# Side-chain edits at a nanobody interface with HPr

The target is the phosphocarrier protein HPr from Bacillota.

Target sequence: MTQRTVTIKTSLDARQAAYFVQTASKFNSEIQVSVEDKKINAKSIMGTIALNMKEGQTATIFADGADEALAVEELAAVLC

Starting nanobody, numbered sequentially rather than by an antibody scheme: QVQLQESGGGLVQAGGSLRLSCTYSGQLDELVIIGWFRQAPGKERETVATILVSYGLSQYADAVKGRFTISRDNAKDTVYLEMNSLKPEDTAVYYCASLRAENGEMRPSNWGQGTQVTVSS

Backbone model:
């Protein structure tokens, strides 16, 4: 398992939330994102919207699987 | 203020098809998700399919992947659930709902009466 913490650069609109979920869905790893003690499945559009990610918040991306390192790197790049 | 009405349920033979409609009124926010849910007797309501209406991204429960398709027609203010290759275990009352983020969770605004889908063997 690996994780990476980033500061969210831009609040997610519908297009960016969809892109985040689609990017997460490309990986075999289990992936979660935590913001303000709320943790959700990054491959879930409902979970991702529910986090309500805003500019300036801190997000932590957790990935566990064979492609975990690439997963955290690519998802961090979507958020920052 | 968003109101949703389900229709299109009925009795169908196993292997058959049905299309459910969810007609909505009122203005949808950019981040609104409309979902189809189902509840079989004695079971908890479960998510079947969701769509991020403004973008069109759809997601499905594993049990229905490849058989069900959620789609939108924004000109008719309608979300559809096309159900193919129906099985007796798909028998349930089907509901549509709009979902919005509230306190870090997605919560349905209101549940309607639903539409019954019965799949006979």
């Amino acid at each position: 398992m690996t994780q990476r913490t980033v500061t969210i650069k831009t609040s997610l609109d519908a297009r960016q939330a969809a892109y985040f979920v689609q990017t997460a869905s490309k990986f075999n790893s289990e992936i979660q994102v935590s913001v303000e003690d709320k943790k959700i499945n990054a491959k879930s559009i409902m979970g991702t919207i529910a986090l309500n990610m805003k500019e300036g918040q801190t997000a932590t991306i957790f990935a566990d699987g064979a492609d975990e390192a690439l997963a955290v790197e690519e998802l961090a790049a979507v958020l920052c | 203020q968003v109101q949703l009405q389900e229709s299109g349920g009925g009795l169908v033979q196993a292997g058959g098809s049905l299309r459910l409609s969810c007609t909505y009124s009122g203005q949808l926010d950019e981040l609104v998700i409309i979902g189809w849910f189902r509840q079989a007797p004695g079971k908890e309501r479960e998510t079947v399919a969701t769509i991020l209406v403004s973008y069109g991204l759809s997601q499905y429960a594993d049990a229905v992947k490849g058989r069900f398709t959620i789609s939108r027609d924004n000109a008719k203010d309608t979300v559809y659930l096309e159900m193919n290759s129906l099985k007796p275990e798909d028998t349930a009352v089907y509901y549509c709902a709009s979902l919005r983020a509230e306190n870090g969770e997605m919560r349905p605004s209101n549940w309607g009466q639903g539409t019954q889908v019965t799949v006979s063997s």

All structures and binding outcomes here are computed predictions, with no measurements behind them.

## The CDR2 leucines and the CDR3 loop

The first edit, Leu57Tyr, replaces a CDR2 leucine that lies against target Ala18, Val21, Gln22 and Ile45. Built from the starting design, which is the current lead, this variant is predicted to be by far the weaker binder. It has no reliable modelled pose, so no contacts explain the loss. The larger ring may fit poorly among the binder side chains that surround it in this design.

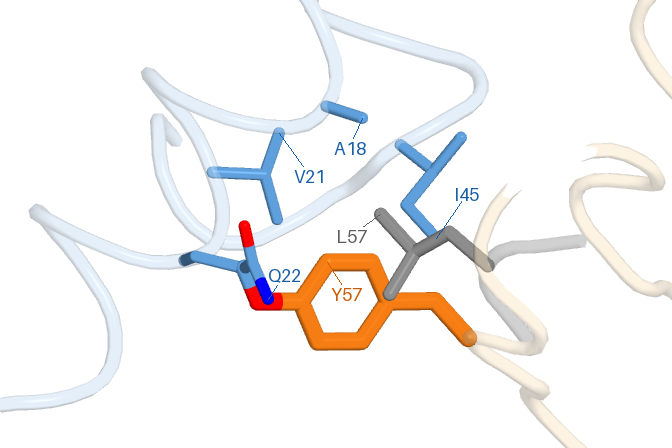
Leu57Tyr beside target Ala18, Val21, Gln22 and Ile45, with the old side chain in gray, the new one in orange and target residues in blue. Only one of the repeated predictions is pictured each time, with dashes for its possible hydrogen bonds; some don't hold up in repeat predictions, and the text doesn't count them.

Leu52Tyr alters another CDR2 leucine, which touches target Ala14 and Ile45. The variant's predicted grip on the target loosens sharply, and its placement is uncertain. This nonpolar site plausibly lacks room for a rigid ring with a hydroxyl group.

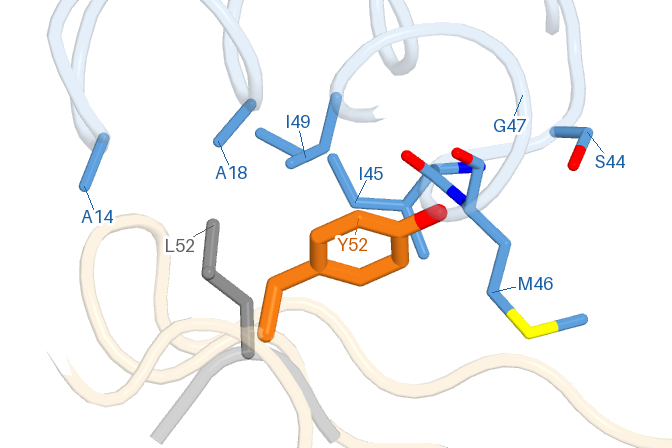
Leu52Tyr overlaid on the earlier pose, near target Ala14, Ile45, Met46 and Ile49.

Ala101Pro changes a CDR3 residue that rests on target Ile49. Taken on its own, the edit appears binding-neutral in the prediction, and it is not kept. Proline also touches Ile49, so one small nonpolar side chain seems to stand in for the other.

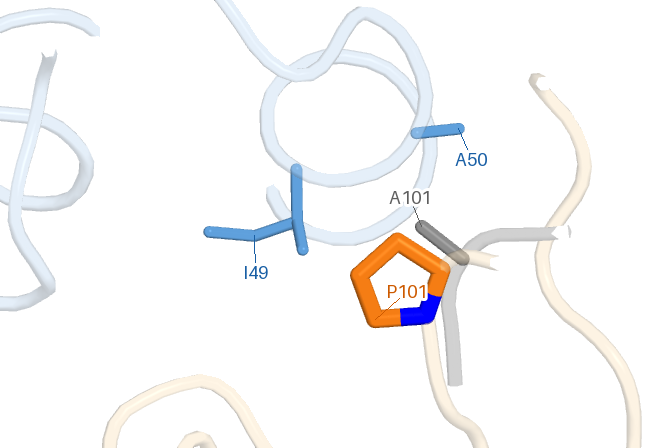
Ala101Pro beside target Ile49 and Ala50.

In Ser54Phe+Tyr55Ser+Leu57Asp+Gly104Gln, the binder gives up Tyr55, which lies on target Arg15 and Ala18, along with Leu57. Its original Ser54 only grazes target Ala14, as Gly104 does target Lys38 and Ala50. With these edits, the target is expected to find the binder a far looser partner. No dependable pose emerges. Placing a carboxylate against the target's nonpolar Val21 and Ile45 is a plausible cost, but the edits cannot be separated.

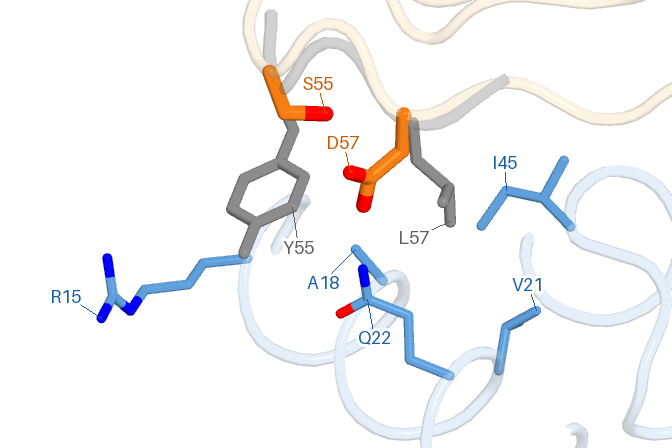
Leu57Asp and Tyr55Ser overlaid on the earlier pose, near target Arg15, Ala18, Val21, Gln22 and Ile45.

Glu102Arg reverses the charge of a CDR3 residue that makes no lasting contact with the target. It leaves predicted binding about as it is and is not adopted here. The arginine also stays clear of the target, which probably explains why its charge matters little. Elsewhere, binder Leu52 picks up a contact with target Ile49.

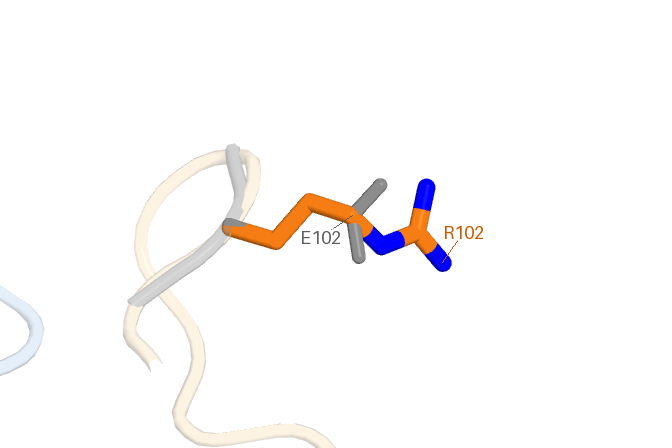
Glu102Arg, with no target residue near enough to draw.

Asn103Asp adds a negative charge where the binder only brushes target Lys38. Given this edit, the binder is predicted to bind about the same, and the current lead stands. Aspartate could in principle form a salt bridge with lysine, but this one remains at the fringe of Lys38.

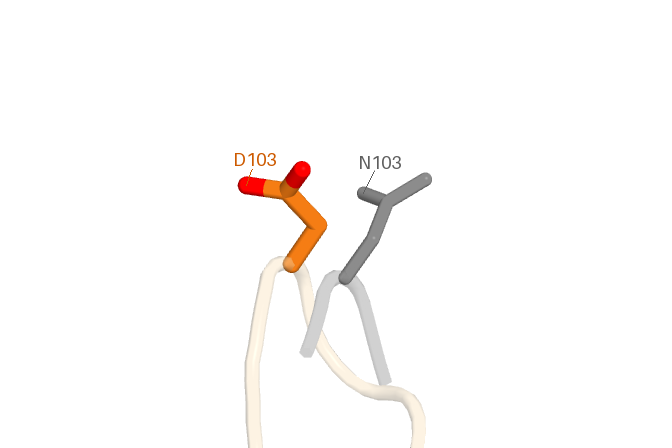
Asn103Asp, with no target residue within drawing range.

Leu57Trp+Leu99Met+Gly104Trp changes binder Leu57 on the target's Ala18–Gln22 stretch, Leu99 on target Met46, and the marginal Gly104. Compared with the current lead, this variant is a much weaker predicted binder and cannot be placed reliably. The tryptophans may add more bulk than the interface can absorb, although no single edit can be blamed.

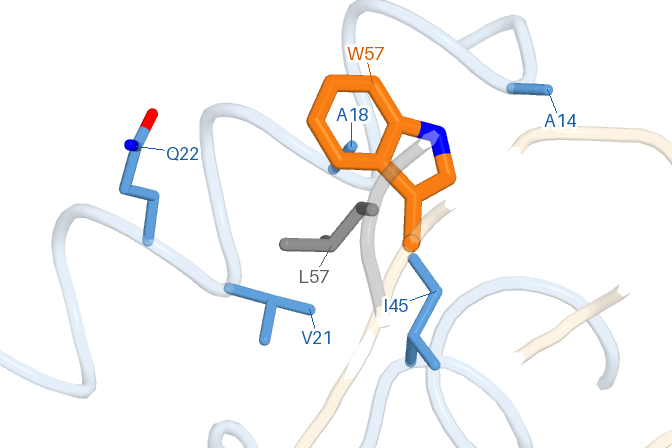
Leu57Trp near target Ala14, Ala18, Val21, Gln22 and Ile45.

## CDR1 and the edge at target Asp13 and Ala14

Glu30Asp+Leu31Phe+Asn103Tyr combines CDR1 edits with another change beside target Lys38. Binder Glu30 touches target Ala14 and hydrogen-bonds to its backbone, despite lying near the like-charged Asp13. Binder Leu31 contacts target Asp13, Ala14 and Ile49. The variant's computed grip loosens greatly, and its pose is unresolved. The shorter aspartate might keep the repulsion while missing the hydrogen bond, but this combination does not test that idea separately.

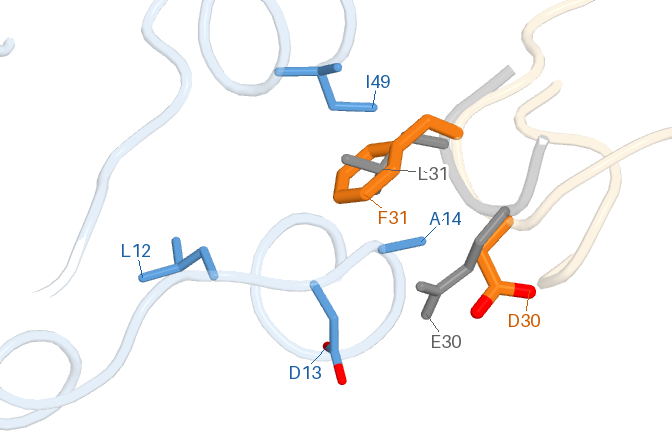
Leu31Phe and Glu30Asp near target Leu12, Asp13, Ala14 and Ile49.

Leu31Tyr+Ile33Asn+Leu52Ala+Ser54Phe replaces binder Leu31, Leu52 and the peripheral Ser54, as well as Ile33, which sits against target Ile45, Met46 and Ile49. Taken together, the edits appear to disfavor predicted binding strongly. No trustworthy pose results. Making position 33 polar while shortening position 52 probably removes cover from the target's hydrophobic patch, though the individual effects are unknown.

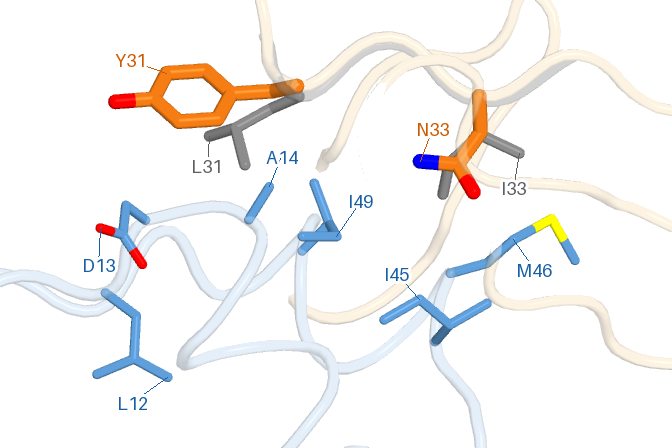
Leu31Tyr and Ile33Asn overlaid on the earlier pose, near target Asp13, Ala14, Ile45, Met46 and Ile49.

Glu30Tyr+Asn103Tyr+Gly104Met+Glu105Arg replaces the hydrogen-bonding Glu30 and a run of CDR3 residues that skim target Lys38 and Ala50. If these edits are introduced, the target is predicted to find the binder a much looser partner. The model settles on no clear arrangement. Loss of the Glu30 hydrogen bond or a reshaped CDR3 could be responsible.

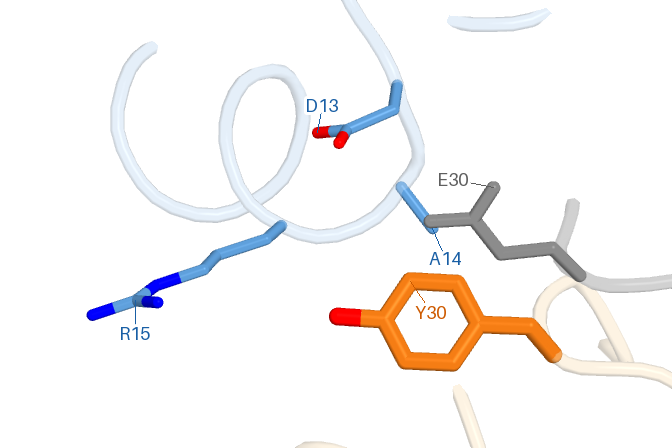
Glu30Tyr near target Asp13, Ala14 and Arg15.

## CDR2 along the target helices

Tyr55Val removes the binder ring that lies against target Arg15 and Ala18. Its predicted effect is to strengthen binding, and the variant becomes the current lead. Valine contacts target Ala14 instead. A compact nonpolar side chain may let CDR2 sit more comfortably against this end of the helix.

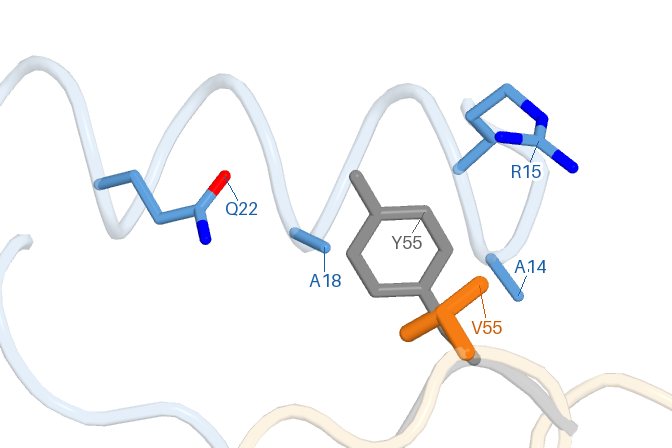
Tyr55Val near target Ala14, Arg15, Ala18 and Gln22.

Leu52Arg replaces a leucine that, in the current lead, touches target Ala14, Ile45 and Ile49. Given this edit, the binder is expected to bind far worse. There is no credible pose to inspect, but burying a long, charged side chain among nonpolar residues is likely to be costly. Together with the tyrosine result, this suggests a site that prefers a medium-sized aliphatic residue.

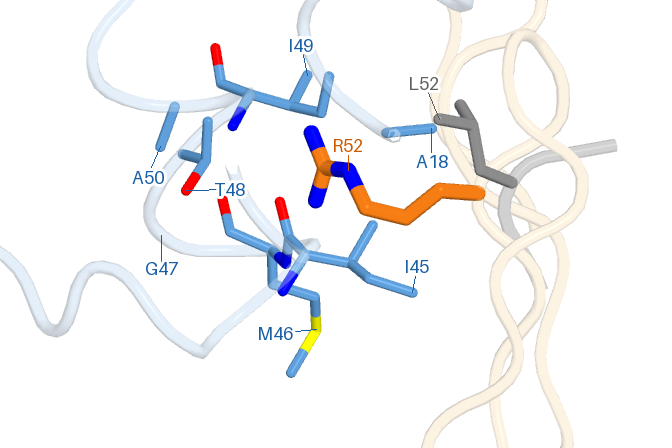
Leu52Arg overlaid on the earlier pose, near target Ala18, Ile45, Met46, Ile49 and Ala50.

Ile33Phe+Ser54Ala+Leu57Phe+Ala101Arg puts rings at binder position 33, over target Ile45, Met46 and Ile49, and at position 57, over target Ala18, Val21, Gln22 and Ile45. The original Ser54 grazes target Ala14, and Ala101 now only skims target Ile49 and Ala50. Built from the current lead, the variant is predicted to be neither stronger nor weaker, and it is set aside.

Both phenylalanines keep their predecessors' contacts, and Ala54 stays marginal. Binder Arg101 touches target Ala50 and Asn52, hydrogen-bonding to Asn52 and to the Ile49 backbone. Meanwhile, binder Gln59 loses touch with target Ser44, and binder Met106 with target Ile49. Gains and losses may cancel, but a ring at position 57 is evidently tolerated in this setting.

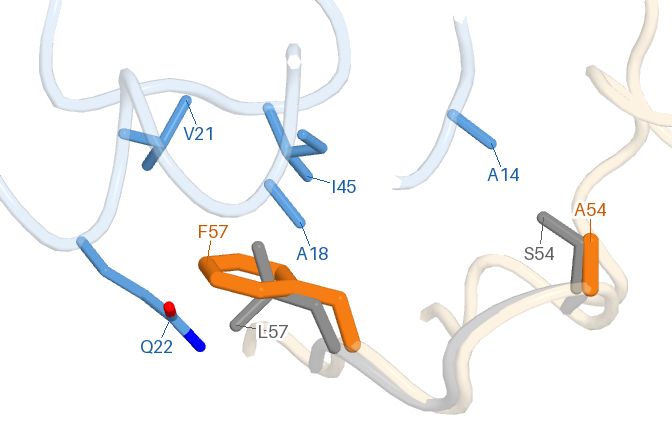
Leu57Phe and Ser54Ala near target Ala14, Ala18, Val21, Gln22 and Ile45.

Gln59Asn shortens a CDR2 side chain that hydrogen-bonds to the backbone of target Lys43 and Ile45 and rests against Ser44 and Ile45. The variant's modelled grip loosens markedly. Asparagine retains the hydrogen bonds and the Ile45 contact, losing only Ser44, so the contacts do not account well for a drop this large. The shorter amide may reach the backbone only with strain.

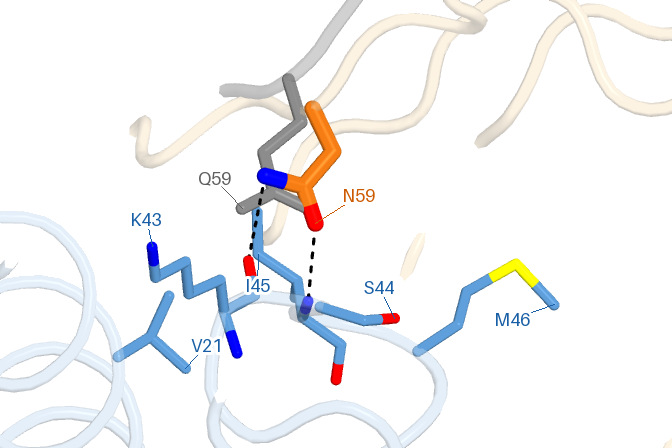
Gln59Asn beside target Val21, Lys43, Ser44, Ile45 and Met46.

## The nonpolar face around target Ile45, Met46 and Ile49

Leu31Phe enlarges the CDR1 residue that touches target Asp13, Ala14 and Ile49. Taken on its own, it appears to favor predicted binding, and this variant becomes the current lead. Phenylalanine meets the same target residues and probably fills the space between them more completely. The earlier loss with Glu30Asp+Leu31Phe+Asn103Tyr therefore likely reflects the companion edits or the different background.

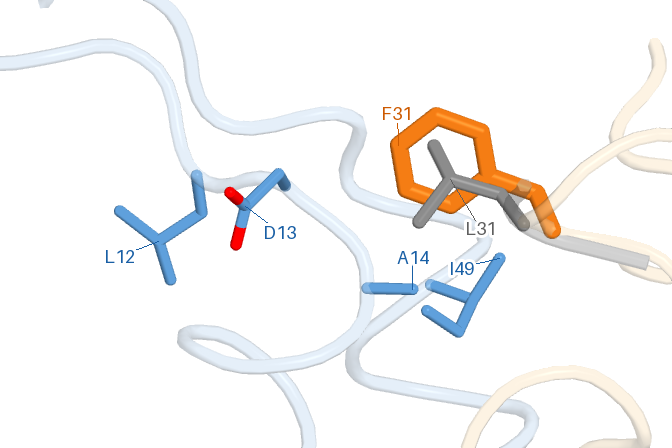
Leu31Phe beside target Leu12, Asp13, Ala14 and Ile49.

Val32Thr+Leu57Tyr+Glu102Arg+Ser109Thr changes binder Leu57, still against target Ala18, Val21, Gln22 and Ile45, along with positions that have no persistent target contact. With these edits, the target is predicted to find the binder a tighter partner, and all of them pass into the current lead.

Binder Tyr57 touches target Ala18, Val21 and Ile45, while the other new residues stay off the target. Binder Glu30 also regains its hydrogen bond to the target Ala14 backbone. The contrast with Leu57Tyr alone suggests that context matters, perhaps because the smaller Val55 leaves room for a nearby ring. Phe31 and the accompanying edits also differ, however, so tyrosine cannot take the credit by itself.

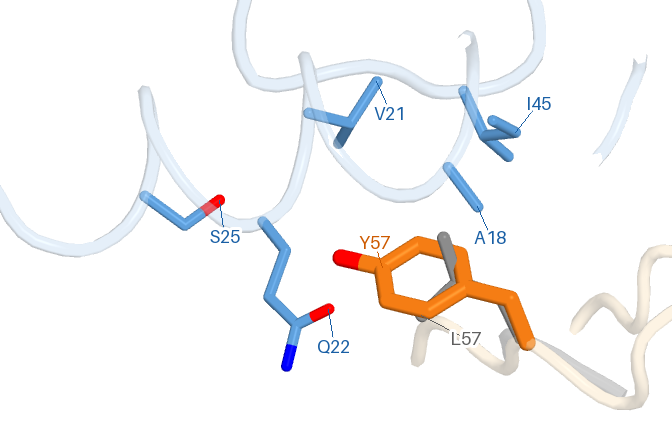
Leu57Tyr beside target Ala18, Val21, Gln22, Ser25 and Ile45.

Ile33Val+Ser58Ala+Leu99Val trims binder Ile33, which now touches target Met46 and Ile49, and Leu99, which only just reaches Met46. Binder Ser58 makes no stable target contact. The combination strengthens predicted binding and becomes the current lead. Val33 keeps Met46 but lets go of Ile49, Val99 rests properly against Met46, and Ala58 remains off the target. The shorter side chains may seat the methionine better, although none of the edits is tested alone.

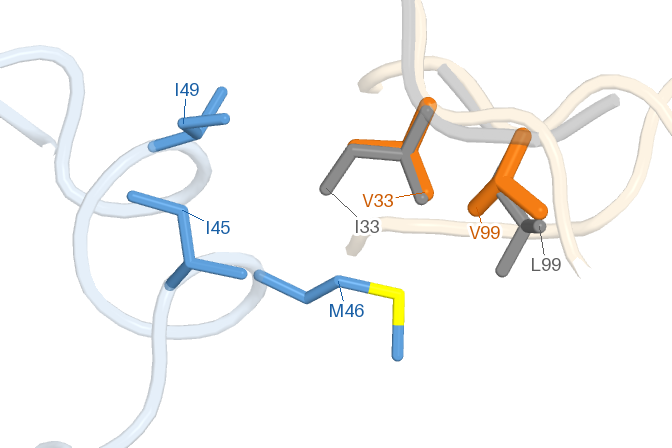
Ile33Val and Leu99Val near target Ile45, Met46 and Ile49.

## The polar rim and target Lys38

Glu30Val+Gln59Asp+Gly104Gln changes binder residues that all form hydrogen bonds in the current lead. Glu30 bonds to the target Ala14 backbone, Gln59 to the target Lys43 and Ile45 backbone, and the Gly104 backbone to target Lys38. Given these edits, the binder is predicted to bind much worse.

Val30 only brushes target Ala14, Asp59 has no lasting target contact, and binder Leu52 loses Ala14. Gln104 keeps the backbone bond and adds contact with Lys38. The lost hydrogen bonds at positions 30 and 59 are the likeliest cause, and removing the negative charge near target Asp13 does not compensate.

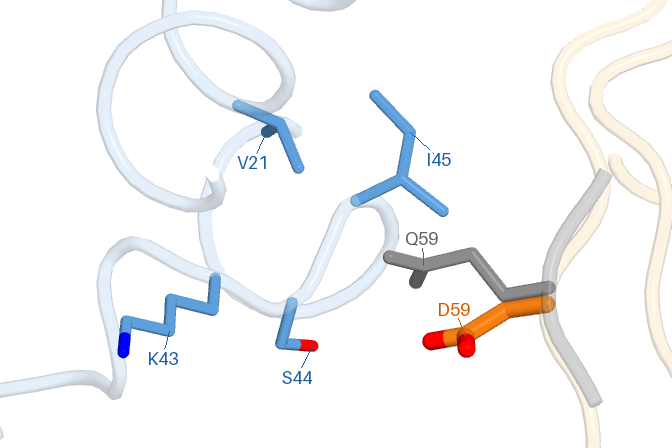
Gln59Asp near target Val21, Lys43, Ser44 and Ile45.

Glu105Trp replaces a CDR3 glutamate in slight contact with target Lys38 and Ala50. Built from the current lead, this variant is the weaker predicted binder and is not kept. Tryptophan only skims Ala50 and no longer reaches Lys38. The edit may give up a mild charge attraction while leaving a large ring with little to bury against.

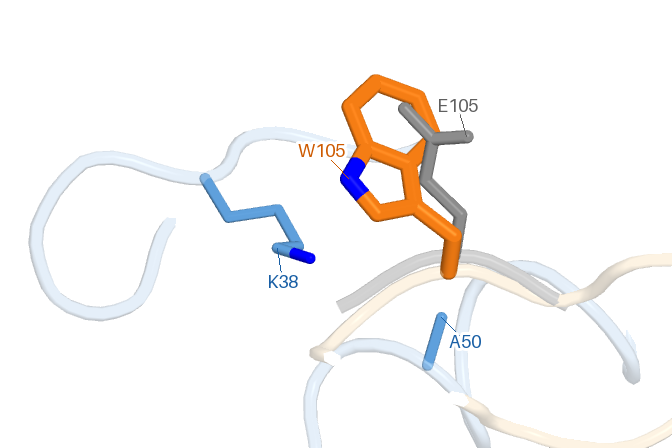
Glu105Trp near target Lys38 and Ala50.

## The assembled interface

The best design overall carries Leu31Phe+Val32Thr+Ile33Val+Tyr55Val+Leu57Tyr+Ser58Ala+Leu99Val+Glu102Arg+Ser109Thr. It is predicted to bind far better than the starting nanobody, and its interface is modelled with confidence.

Final sequence: QVQLQESGGGLVQAGGSLRLSCTYSGQLDEFTVIGWFRQAPGKERETVATILVSVGYAQYADAVKGRFTISRDNAKDTVYLEMNSLKPEDTAVYYCASVRARNGEMRPTNWGQGTQVTVSS

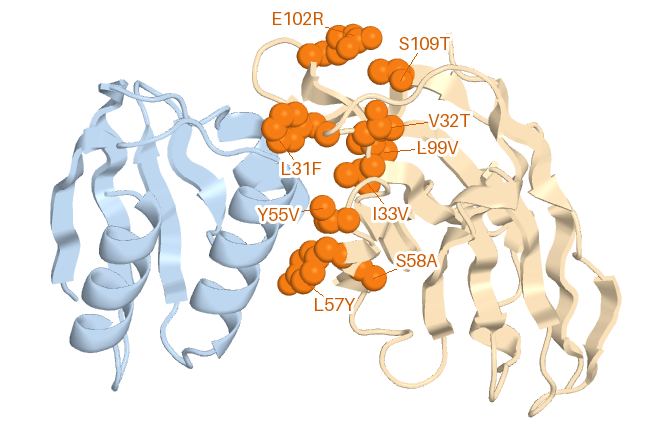
The whole final complex, with the target in pale blue, the binder in pale orange and side chains that differ from the start as orange spheres.

The predictions favor closely fitted nonpolar cover over the target's helical face. Binder Val33, Thr50, Val99 and Met106 surround target Met46, while Phe31, Leu52 and Met106 cover target Ile49. Phenylalanine at binder position 31 and a compact valine at 55, both beside target Ala14, are each supported by a single-edit variant. Position 52 is best left as leucine. Position 57 can carry an aromatic ring across target Ala18, Val21, Gln22 and Ile45, but this depends on the rest of the binder.

At the rim, the predictions favor side chains that can hydrogen-bond to the target backbone. These are the full-length glutamine at binder position 59 and, on less direct evidence, glutamate at 30. The binder backbone at Gly104 adds a bond to target Lys38. The edits to avoid are tyrosine or arginine at 52, shorter polar residues at 59 and tryptophan at 105, while the single edits tried at 101, 102 and 103 make little predicted difference.